# Designing a minibinder for a bacterial TIM barrel protein

The target was a bacterial xylose isomerase-like TIM barrel domain-containing protein.

Target sequence: MIKLGICNEMFQGWNIGEVFRFAGSLGYDGVEVAPFTLADSVEEISQERRKEIRAEAEDAGVEVVGLHWLFVKPEGLHLNHPDDKIRNRTRDYLLRLIDFCGDLGGRTMVVGSPKQRNILEGQTYRDTYMRTLEVLRSVLPEAEARGVVLCLEALDPHQTNFLTDTEEAMRLVRDLDHPNLRTMVDIRSAWFGEKEEVPEVIRRVGPYISHVHANDANRLGPGMGQVDFGPIAEALREVGYEGYVSVEVFDFSPGPEKIARRSLEYLRRFF

Starting minibinder: MRDDDDLPEAEARYRAVKRELKDRVLNGPFGMEEALDLLDDYIAAYAAVFGDDGSQAISFFLSLLQQRQ

The predicted pose of the binder on its target:
């Protein structure tokens, strides 16, 4: 049964407990958390605070879906940097994020953060790919131990030059061949970046989809633009998807309450 | 800022041009002159949707060339 979630970063100025209560009151099944909204580094968040966050979600009747925007803070992280010190620092922080996700009861981590994974000047696609593969391989034992799935997010060519569609992301998923490394579909990114229409992308990679970000081509919530989620929902059901469809928007201008209500109303038509 | 009424048409064109560029570079018989003509079309379509200088469009093209063997 597909669950509906919402990403918290659009709720600017709200503490996370307020987000949980509001999302629960609307009928969302879960909240997906951007760690930078809580602290500059998750290492600053005590075990006691992690227990409080988990309890606040439970009290509000929502799950913590997992994490996204993993590498935008602290500054200086890059997943495939040619400098071993930067790359190892990023790997170590990814381990901290996996533990944090597990401590909150989350099961999904979106590996997006295009600026922190781009092919850097002077680097090749092959070296970028191999460094990414090595970092991911090194953290998968911890992901497995914590019951966390790392979901590689293909992002359209406007956002990045590396992993620009699911074909690229799936090369890494197949090479590592690990149940805790999967892919996902961000609807807007797929709309612009994929060779196929979004429903056909879902059918092609369906066994490997462990997360979905729902948004519209115009950067607003699903149903606030031109993307028809009817065929998308049908494709997800056909492949047996039972994870989250989580609202993630990039244009907050209508306000978080309007976005959250309209996105839920629209998605409920199909889920 | 672009006129929002023109955006769906520009998005459809961008998607079509992007698909053609990727398919030609990765999967087809590769003629560099023809691929560069498609790149010009891609940069124009990219700018119509995203409204910036197209440097990321060139970056994407270069990554495709590196993926081609």
């Amino acid at each position: 049964m597909i669950k509906l979630g919402i990403c918290n970063e659009m709720f600017q100025g709200w503490n996370i407990g307020e987000v949980f209560r509001f999302a629960g009151s609307l009928g969302y099944d879960g909240v997906e958390v951007a760690p930078f909204t809580l602290a500059d580094s998750v290492e600053e968040i005590s075990q006691e605070r992690r227990k409080e966050i988990r309890a606040e979600a439970e009290d509000a009747g929502v799950e913590v879906v997992g994490l996204h925007w993993l590498f935008v803070k602290p500054e200086g992280l890059h997943l495939n940097h040619p400098d071993d010190k930067i790359r190892n620092r990023t790997r170590d922080y990814l381990l901290r994020l996996i533990d944090f996700c597990g401590d909150l009861g989350g099961r999904t981590m979106v590996v997006g953060s295009p600026k922190q994974r781009n092919i850097l000047e002077g680097q090749t696609y092959r070296d970028t790919y191999m460094r990414t593969l090595e970092v991911l391989r090194s953290v998968l034992p911890e992901a497995e131990a914590r019951g966390v799935v790392l979901c590689l997010e293909a992002l359209d060519p406007h956002q990045t030059n590396f992993l620009t569609d699911t074909e690229e992301a799936m090369r890494l998923v197949r090479d590592l061949d690990h149940p805790n490394l999967r892919t996902m579909v961000d609807i807007r990114s797929a709309w612009f970046g994929e060779k196929e229409e979004v429903p056909e992308v879902i059918r092609r990679v369906g066994p490997y989809i462990s997360h979905v970000h729902a948004n519209d081509a115009n950067r607003l919530g699903p149903g606030m633009g031109q993307v028809d989620f009817g065929p998308i929902a049908e494709a997800l059901r056909e492949v047996g998807y039972e994870g989250y469809v989580s609202v993630e928007v990039f244009d907050f201008s209508p306000g978080p309450e309007k976005i959250a209500r309209r996105s839920l109303e629209y998605l409920r038509r199909f889920f | 800022m672009r006129d929002d009424d023109d955006l769906p048409e520009a998005e459809a064109r961008y998607r079509a041009v992007k698909r053609e560029l990727k398919d030609r570079v990765l999967n087809g018989p590769f003629g560099m002159e023809e691929a560069l003509d498609l790149l010009d079309d891609y940069i124009a379509a990219y700018a119509a949707v995203f409204g910036d200088d197209g440097s990321q469009a060139i970056s994407f093209f270069l990554s495709l060339l590196q993926q081609r063997q």

All structures and binding effects here were computed rather than measured, so experiments might disagree.

## Around the target's His158

Round 1 made p.Asp52Gln in a binder loop, where aspartate hydrogen-bonded to the target's His158. Carrying it, the binder was predicted to bind far worse than the running best, then the starting design. No reliable binding pose emerged, perhaps because the longer, neutral glutamine suited the histidine poorly.

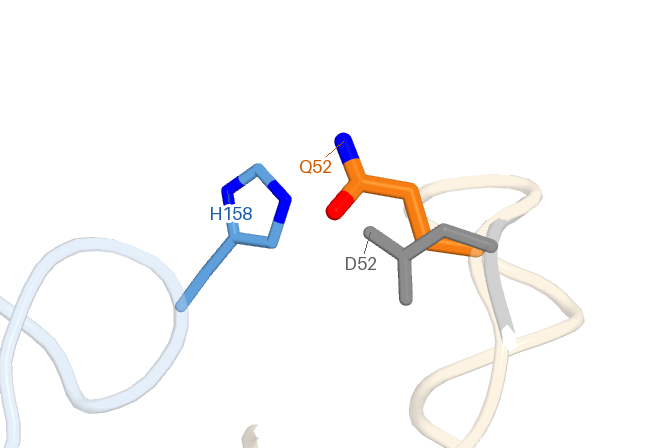
The p.Asp52Gln variant overlaid on the earlier pose near target His158, with the old side chain gray, the new orange and target residues blue. The close-ups each come from a single predicted structure, whose polar contacts are dashed; only those that persist from model to model count as bonds in the text.

Round 2 tried p.Phe50His in the binder's second helix, where phenylalanine packed against the target's His158 and Phe192. The modeled complex suggested much looser binding than the running best's. The binder's placement became uncertain; a smaller, more polar ring probably served this aromatic patch less well.

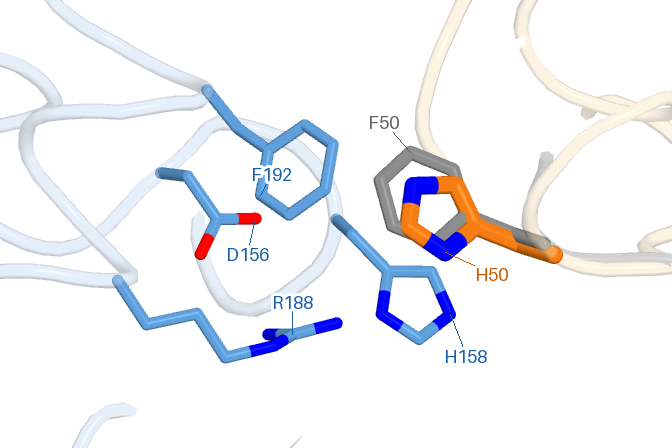
The p.Phe50His variant overlaid near target His158 and Phe192.

## The first and third helices

Round 3 combined p.Arg15Glu, p.Ser63Trp and p.Gln67Arg. In the first helix, Arg15 packed on the target's Trp191, hydrogen-bonded to its backbone and formed a salt bridge with Glu197. In the third, Ser63 touched target Asn161 and bonded to its backbone, while Gln67 lay against target Tyr125 and Glu168 and hydrogen-bonded to Arg171. What the trio did was sharply reduce predicted binding, leaving no dependable pose. Like charges facing Glu197 and Arg171 may have repelled, but no substitution was isolated.

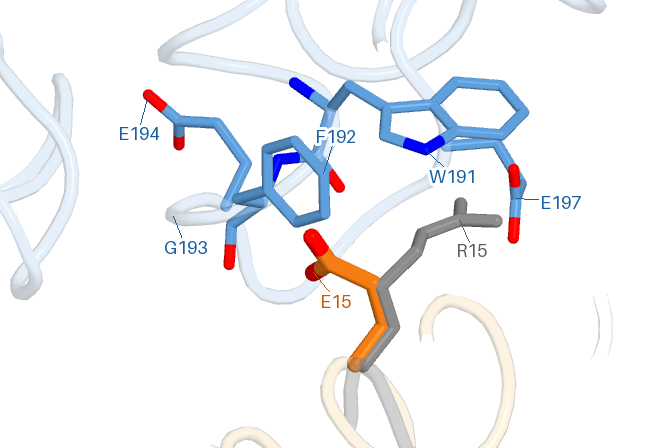
The p.Arg15Glu change overlaid near target Trp191 and Glu197.

Round 4 made p.Lys22Ala in the first helix, where lysine formed salt bridges with the target's Asp165 and Glu167. Carrying it, the binder was predicted to bind better and became the running best. Alanine only grazed target Lys195, while the binder's Arg19 traded a backbone hydrogen bond at Lys195 for bonds to the target's Glu194 and Glu196 backbones. Exposed salt bridges often contribute little because water competes for both partners, so the rearrangement may have outweighed their loss.

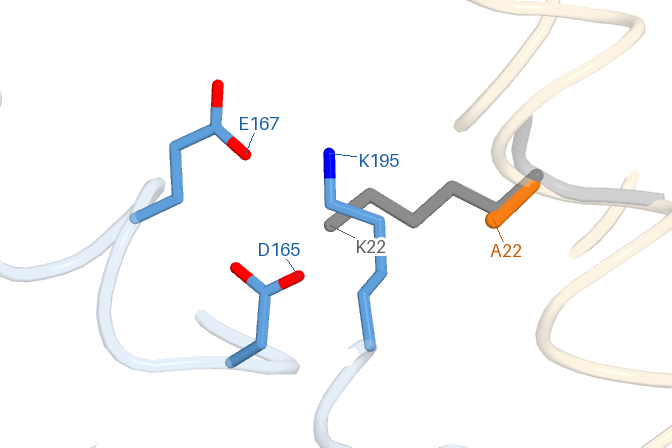
The p.Lys22Ala change near target Asp165, Glu167 and Lys195.

## Around the target's Trp191 to Glu197

Round 5 added p.Tyr14Met, p.Arg15Asn and p.Phe50His to the running best. The binder's Tyr14 and Phe50 both touched target Phe192, and Arg15 held target Trp191 and Glu197. Modeling suggested greatly loosened binding, with no settled pose. Since p.Phe50His had already done badly alone, the other two could not be judged.

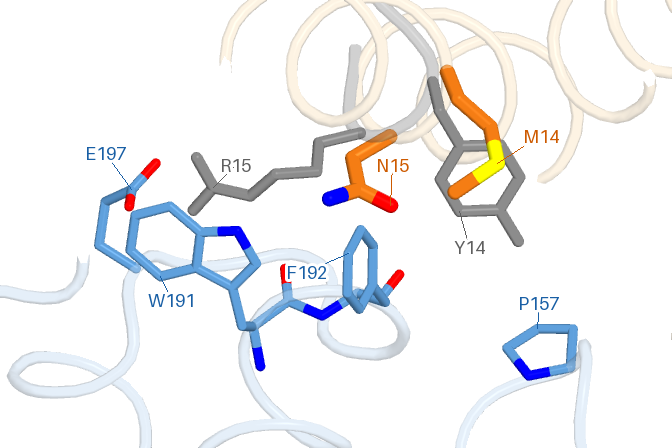
The p.Arg15Asn and p.Tyr14Met changes overlaid near target Trp191, Phe192 and Glu197.

Round 6 tested p.Arg19Tyr. Besides its two backbone bonds, this arginine packed against the target's Lys195 and Glu196 and paired with Glu197. The substitution cut predicted binding steeply, and the binder could not be placed reliably. A neutral, rigid ring probably could not replace arginine's charge and multiple hydrogen-bond donors.

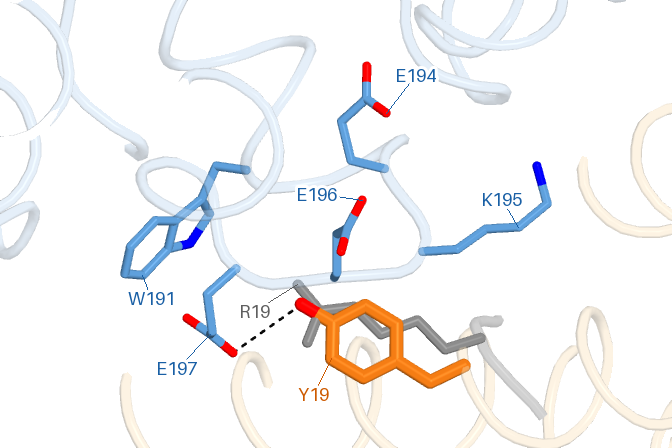
The p.Arg19Tyr change near target Glu194 through Glu197.

## From the target's Phe192 to Tyr125

Round 7 brought together p.Tyr14Leu, p.Phe50Asp and p.Gln66Arg. The two original rings rested on target Phe192, while the binder's Gln66, in the third helix, packed on target Thr124 and Tyr125 and bonded to the latter's backbone. This binder was predicted to bind far worse than the running best and lacked a trustworthy pose. Burying aspartate against Phe192 could be costly, although any of the substitutions might have contributed.

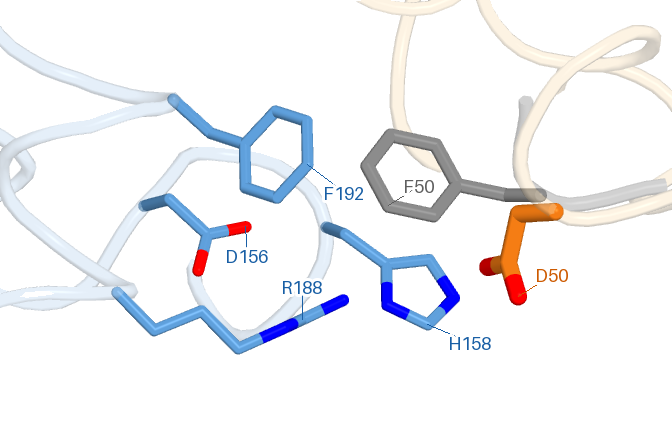
The p.Phe50Asp change overlaid near target Asp156, His158 and Phe192.

Round 8 introduced p.Arg15Glu, p.Ser63Arg and p.Gln66Lys, at binder residues that had hydrogen-bonded to the target's Trp191, Asn161 and Tyr125 backbones, respectively. The model suggested much looser binding and gave no firm placement. Charge reversal beside target Glu197 was again a suspect, as was crowding where the small serine had been.

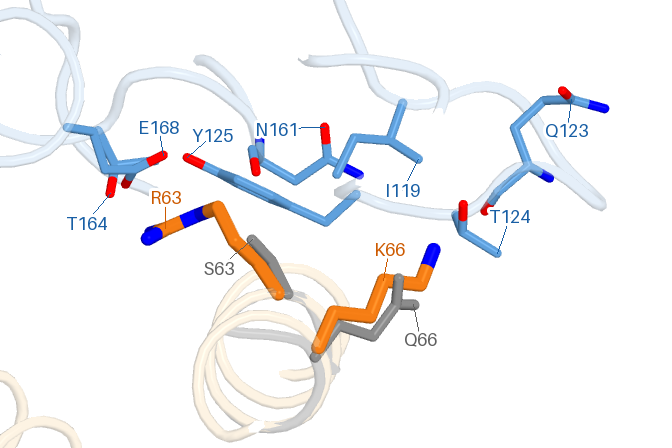
The p.Ser63Arg and p.Gln66Lys changes overlaid near target Tyr125 and Asn161.

Round 9 combined p.Arg15Asn, p.Phe50Leu and p.Gln66Leu, replacing binder residues that touched the target's Trp191, Phe192 and Tyr125, respectively. Together they greatly reduced predicted binding, and the pose was unresolved. Leucine kept position 50 hydrophobic, but the accompanying losses of charge and hydrogen-bonding groups obscured whether that sufficed.

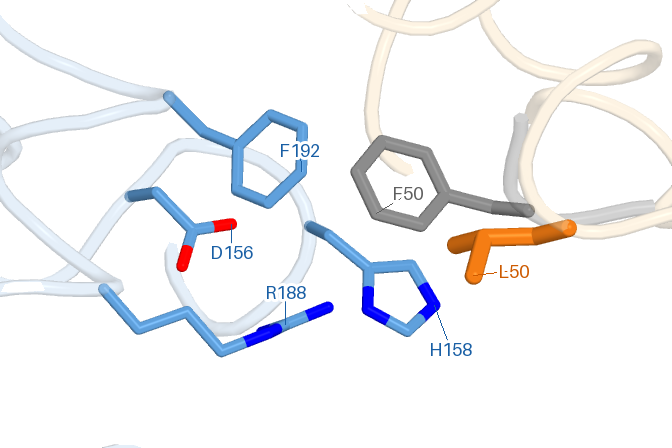
The p.Phe50Leu change overlaid near target His158 and Phe192.

## Around the target's Pro157

Round 10 made p.Phe60Tyr in the third helix, where phenylalanine packed on the target's Pro157 and Thr164. Carrying it, the binder was predicted to bind better and became the running best. Tyrosine kept both contacts; the binder's Ala22 now packed on target Lys195, and its Gln56 bonded to the Pro157 backbone. The added hydroxyl showed no hydrogen bond to the target, so the benefit may have come from a subtle repositioning.

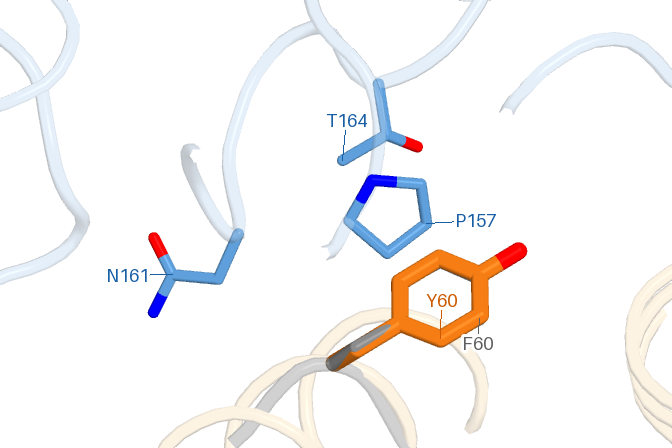
The p.Phe60Tyr change near target Pro157, Asn161 and Thr164.

Round 11 tried p.Glu11His, p.Tyr46Arg and p.Tyr60Thr. The binder's Glu11 touched target Phe192 and hydrogen-bonded to Gln226, its Tyr46 packed on target His158, and its Tyr60 covered target Pro157 and Thr164. Modeling suggested far looser binding, without a convincing pose. Losing two large rings plausibly left gaps, though individual effects were unknown.

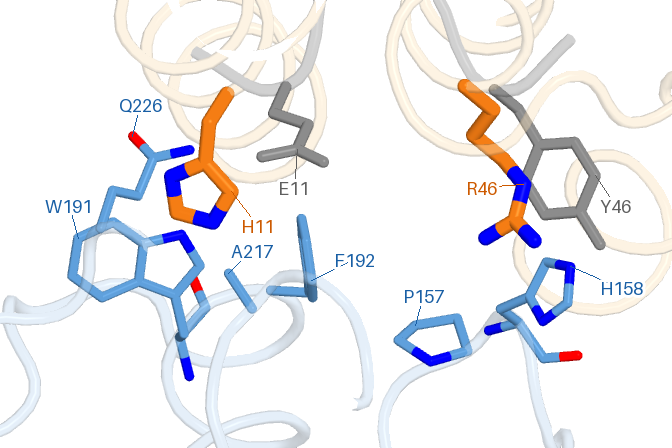
The p.Glu11His and p.Tyr46Arg changes near target His158, Phe192 and Gln226.

Round 12 combined p.Lys18Met, p.Tyr46Met and p.Gln56Ala. The binder's Lys18 packed on target Pro157 and Gly193 and bonded to the Gly193 backbone. Its Tyr46 and Gln56 both touched target His158, and Gln56 also bonded to the Pro157 backbone. What the set did was boost predicted binding, making this the running best.

Met18 packed on the target's Gly193 and Lys195, Met46 on Pro157 and His158, and Ala56 on His158. Elsewhere, the binder's Asp52 gained packing on His158 and its Tyr60 hydrogen-bonded to Lys195, while Arg15 lost a contact with target Phe192. Flexible, nonpolar side chains may have fitted this surface more closely, but the credit belonged to the group.

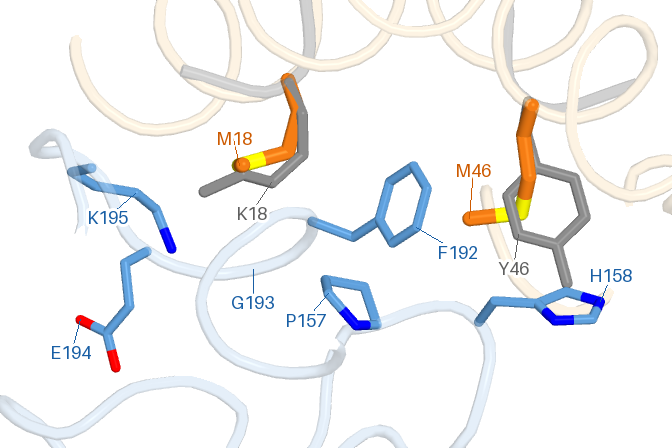
The p.Lys18Met and p.Tyr46Met changes near target Pro157, His158, Gly193 and Lys195.

## The binder's amino-terminal end

Round 13 made p.Pro8Gln in the first helix, where proline only brushed the target's Gln226. Carrying it, the binder was predicted to bind far worse than the running best, with an uncertain pose. So faint a contact did not explain this; proline's rigidity may have shaped the start of the helix.

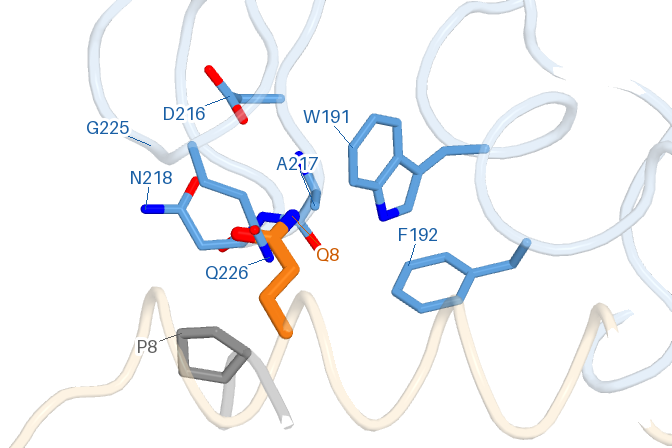
The p.Pro8Gln variant overlaid near target Trp191 and Gln226.

Round 14 tested p.Asp4Glu, at a binder residue with no persistent target contact. The modeled complex suggested much looser binding, and no reliable pose appeared. The contacts offered no explanation for this charge-preserving change.

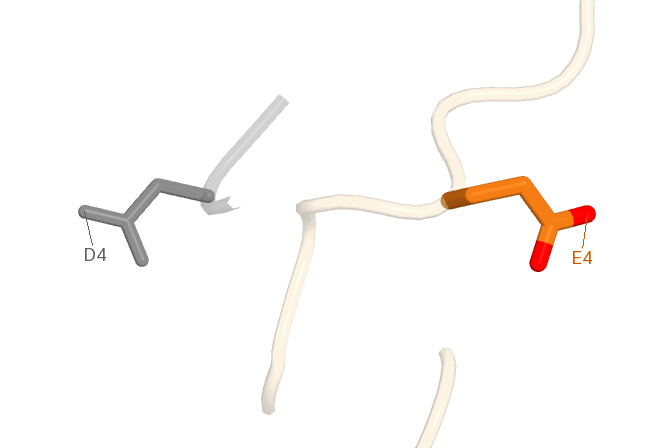
The p.Asp4Glu variant overlaid on the earlier pose, with no target residue close enough to draw.

## Across the three helices

Round 15 tried p.Met46Leu, where the binder's methionine lay against target Pro157 and His158. This reduced predicted binding drastically and left the placement unclear. Both tyrosine and methionine had been accommodated here, so the shorter, branched leucine perhaps lacked the necessary reach or shape.

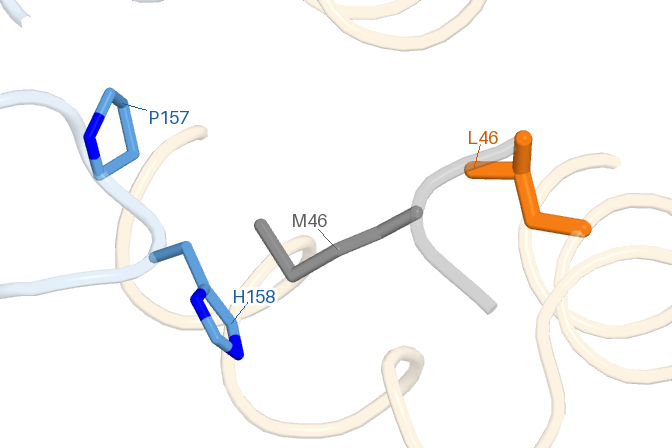
The p.Met46Leu variant overlaid near target Pro157 and His158.

Round 16 combined p.Phe61Lys, p.Leu65Lys and p.Gln67Arg in the third helix. Phe61 and Leu65 made no lasting target contacts, whereas Gln67 touched the target's Tyr125, Glu168 and Arg171. This binder was predicted to bind far worse than the running best and had no credible pose. The lysines might have disturbed its own fold, or the arginine might have repelled Arg171.

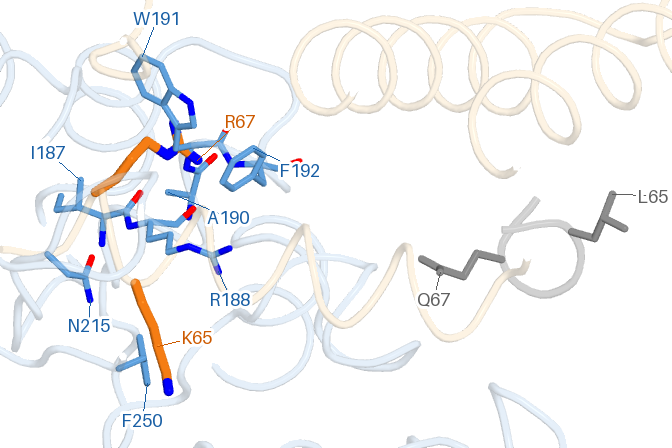
The p.Gln67Arg and p.Leu65Lys changes overlaid, with target Arg188, Trp191 and Phe192 drawn.

Round 17 introduced p.Tyr14Phe, p.Arg15Lys and p.Arg19His. The binder's Tyr14 packed on target Phe192, while both arginines paired with target Glu197 and bonded to nearby backbone. Modeling suggested much looser binding, again without a dependable pose. Lysine and histidine probably could not reproduce the arginines' hydrogen bonds, though the tyrosine's lost hydroxyl might also have mattered.

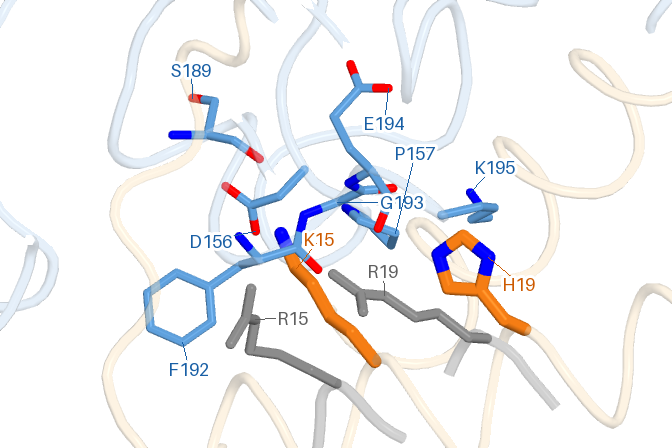
The p.Arg19His and p.Arg15Lys changes overlaid near target Phe192, Glu194 and Lys195.

## What the target wants from a binder

The best design came from round 12 and carried p.Lys18Met, p.Lys22Ala, p.Tyr46Met, p.Gln56Ala and p.Phe60Tyr. It was predicted to bind far better than the start, with a confidently modeled interface.

Final minibinder: MRDDDDLPEAEARYRAVMRELADRVLNGPFGMEEALDLLDDYIAAMAAVFGDDGSAAISYFLSLLQQRQ

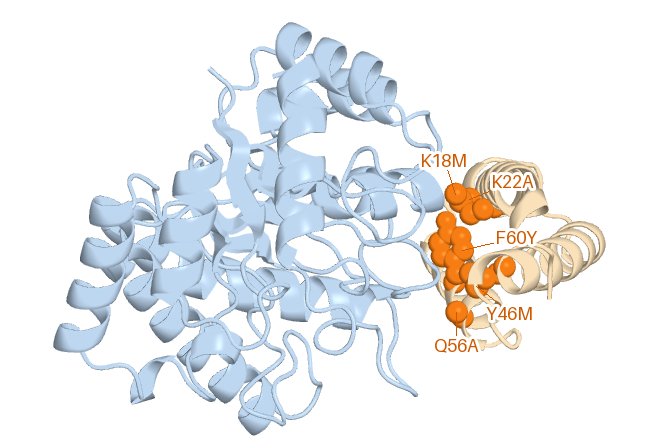
The final complex, with the target pale blue, the binder pale orange and side chains differing from the start as orange spheres.

The predictions favored nonpolar packing on the target's Pro157, His158 and Phe192, supplied by the binder's Tyr14, Met46, Val49, Phe50 and Tyr60. They also favored Ala22 over lysine, and Met18, Met46 and Ala56 as a set. Around this patch, the binder's Arg15 and Arg19 engaged target Glu197 and the neighboring backbone, Glu11 bonded to target Gln226, and neutral polar residues at binder positions 59, 63, 66 and 67 met the target's Asn161, Tyr125 and Arg171. Among these polar positions, only Arg19 was tested alone.

The clearest changes to avoid in the binder, according to the predictions, were tyrosine at 19, leucine at 46, histidine at 50 and glutamine at 52. The models also favored keeping Asp4 and Pro8, although neither made substantial contact with the target.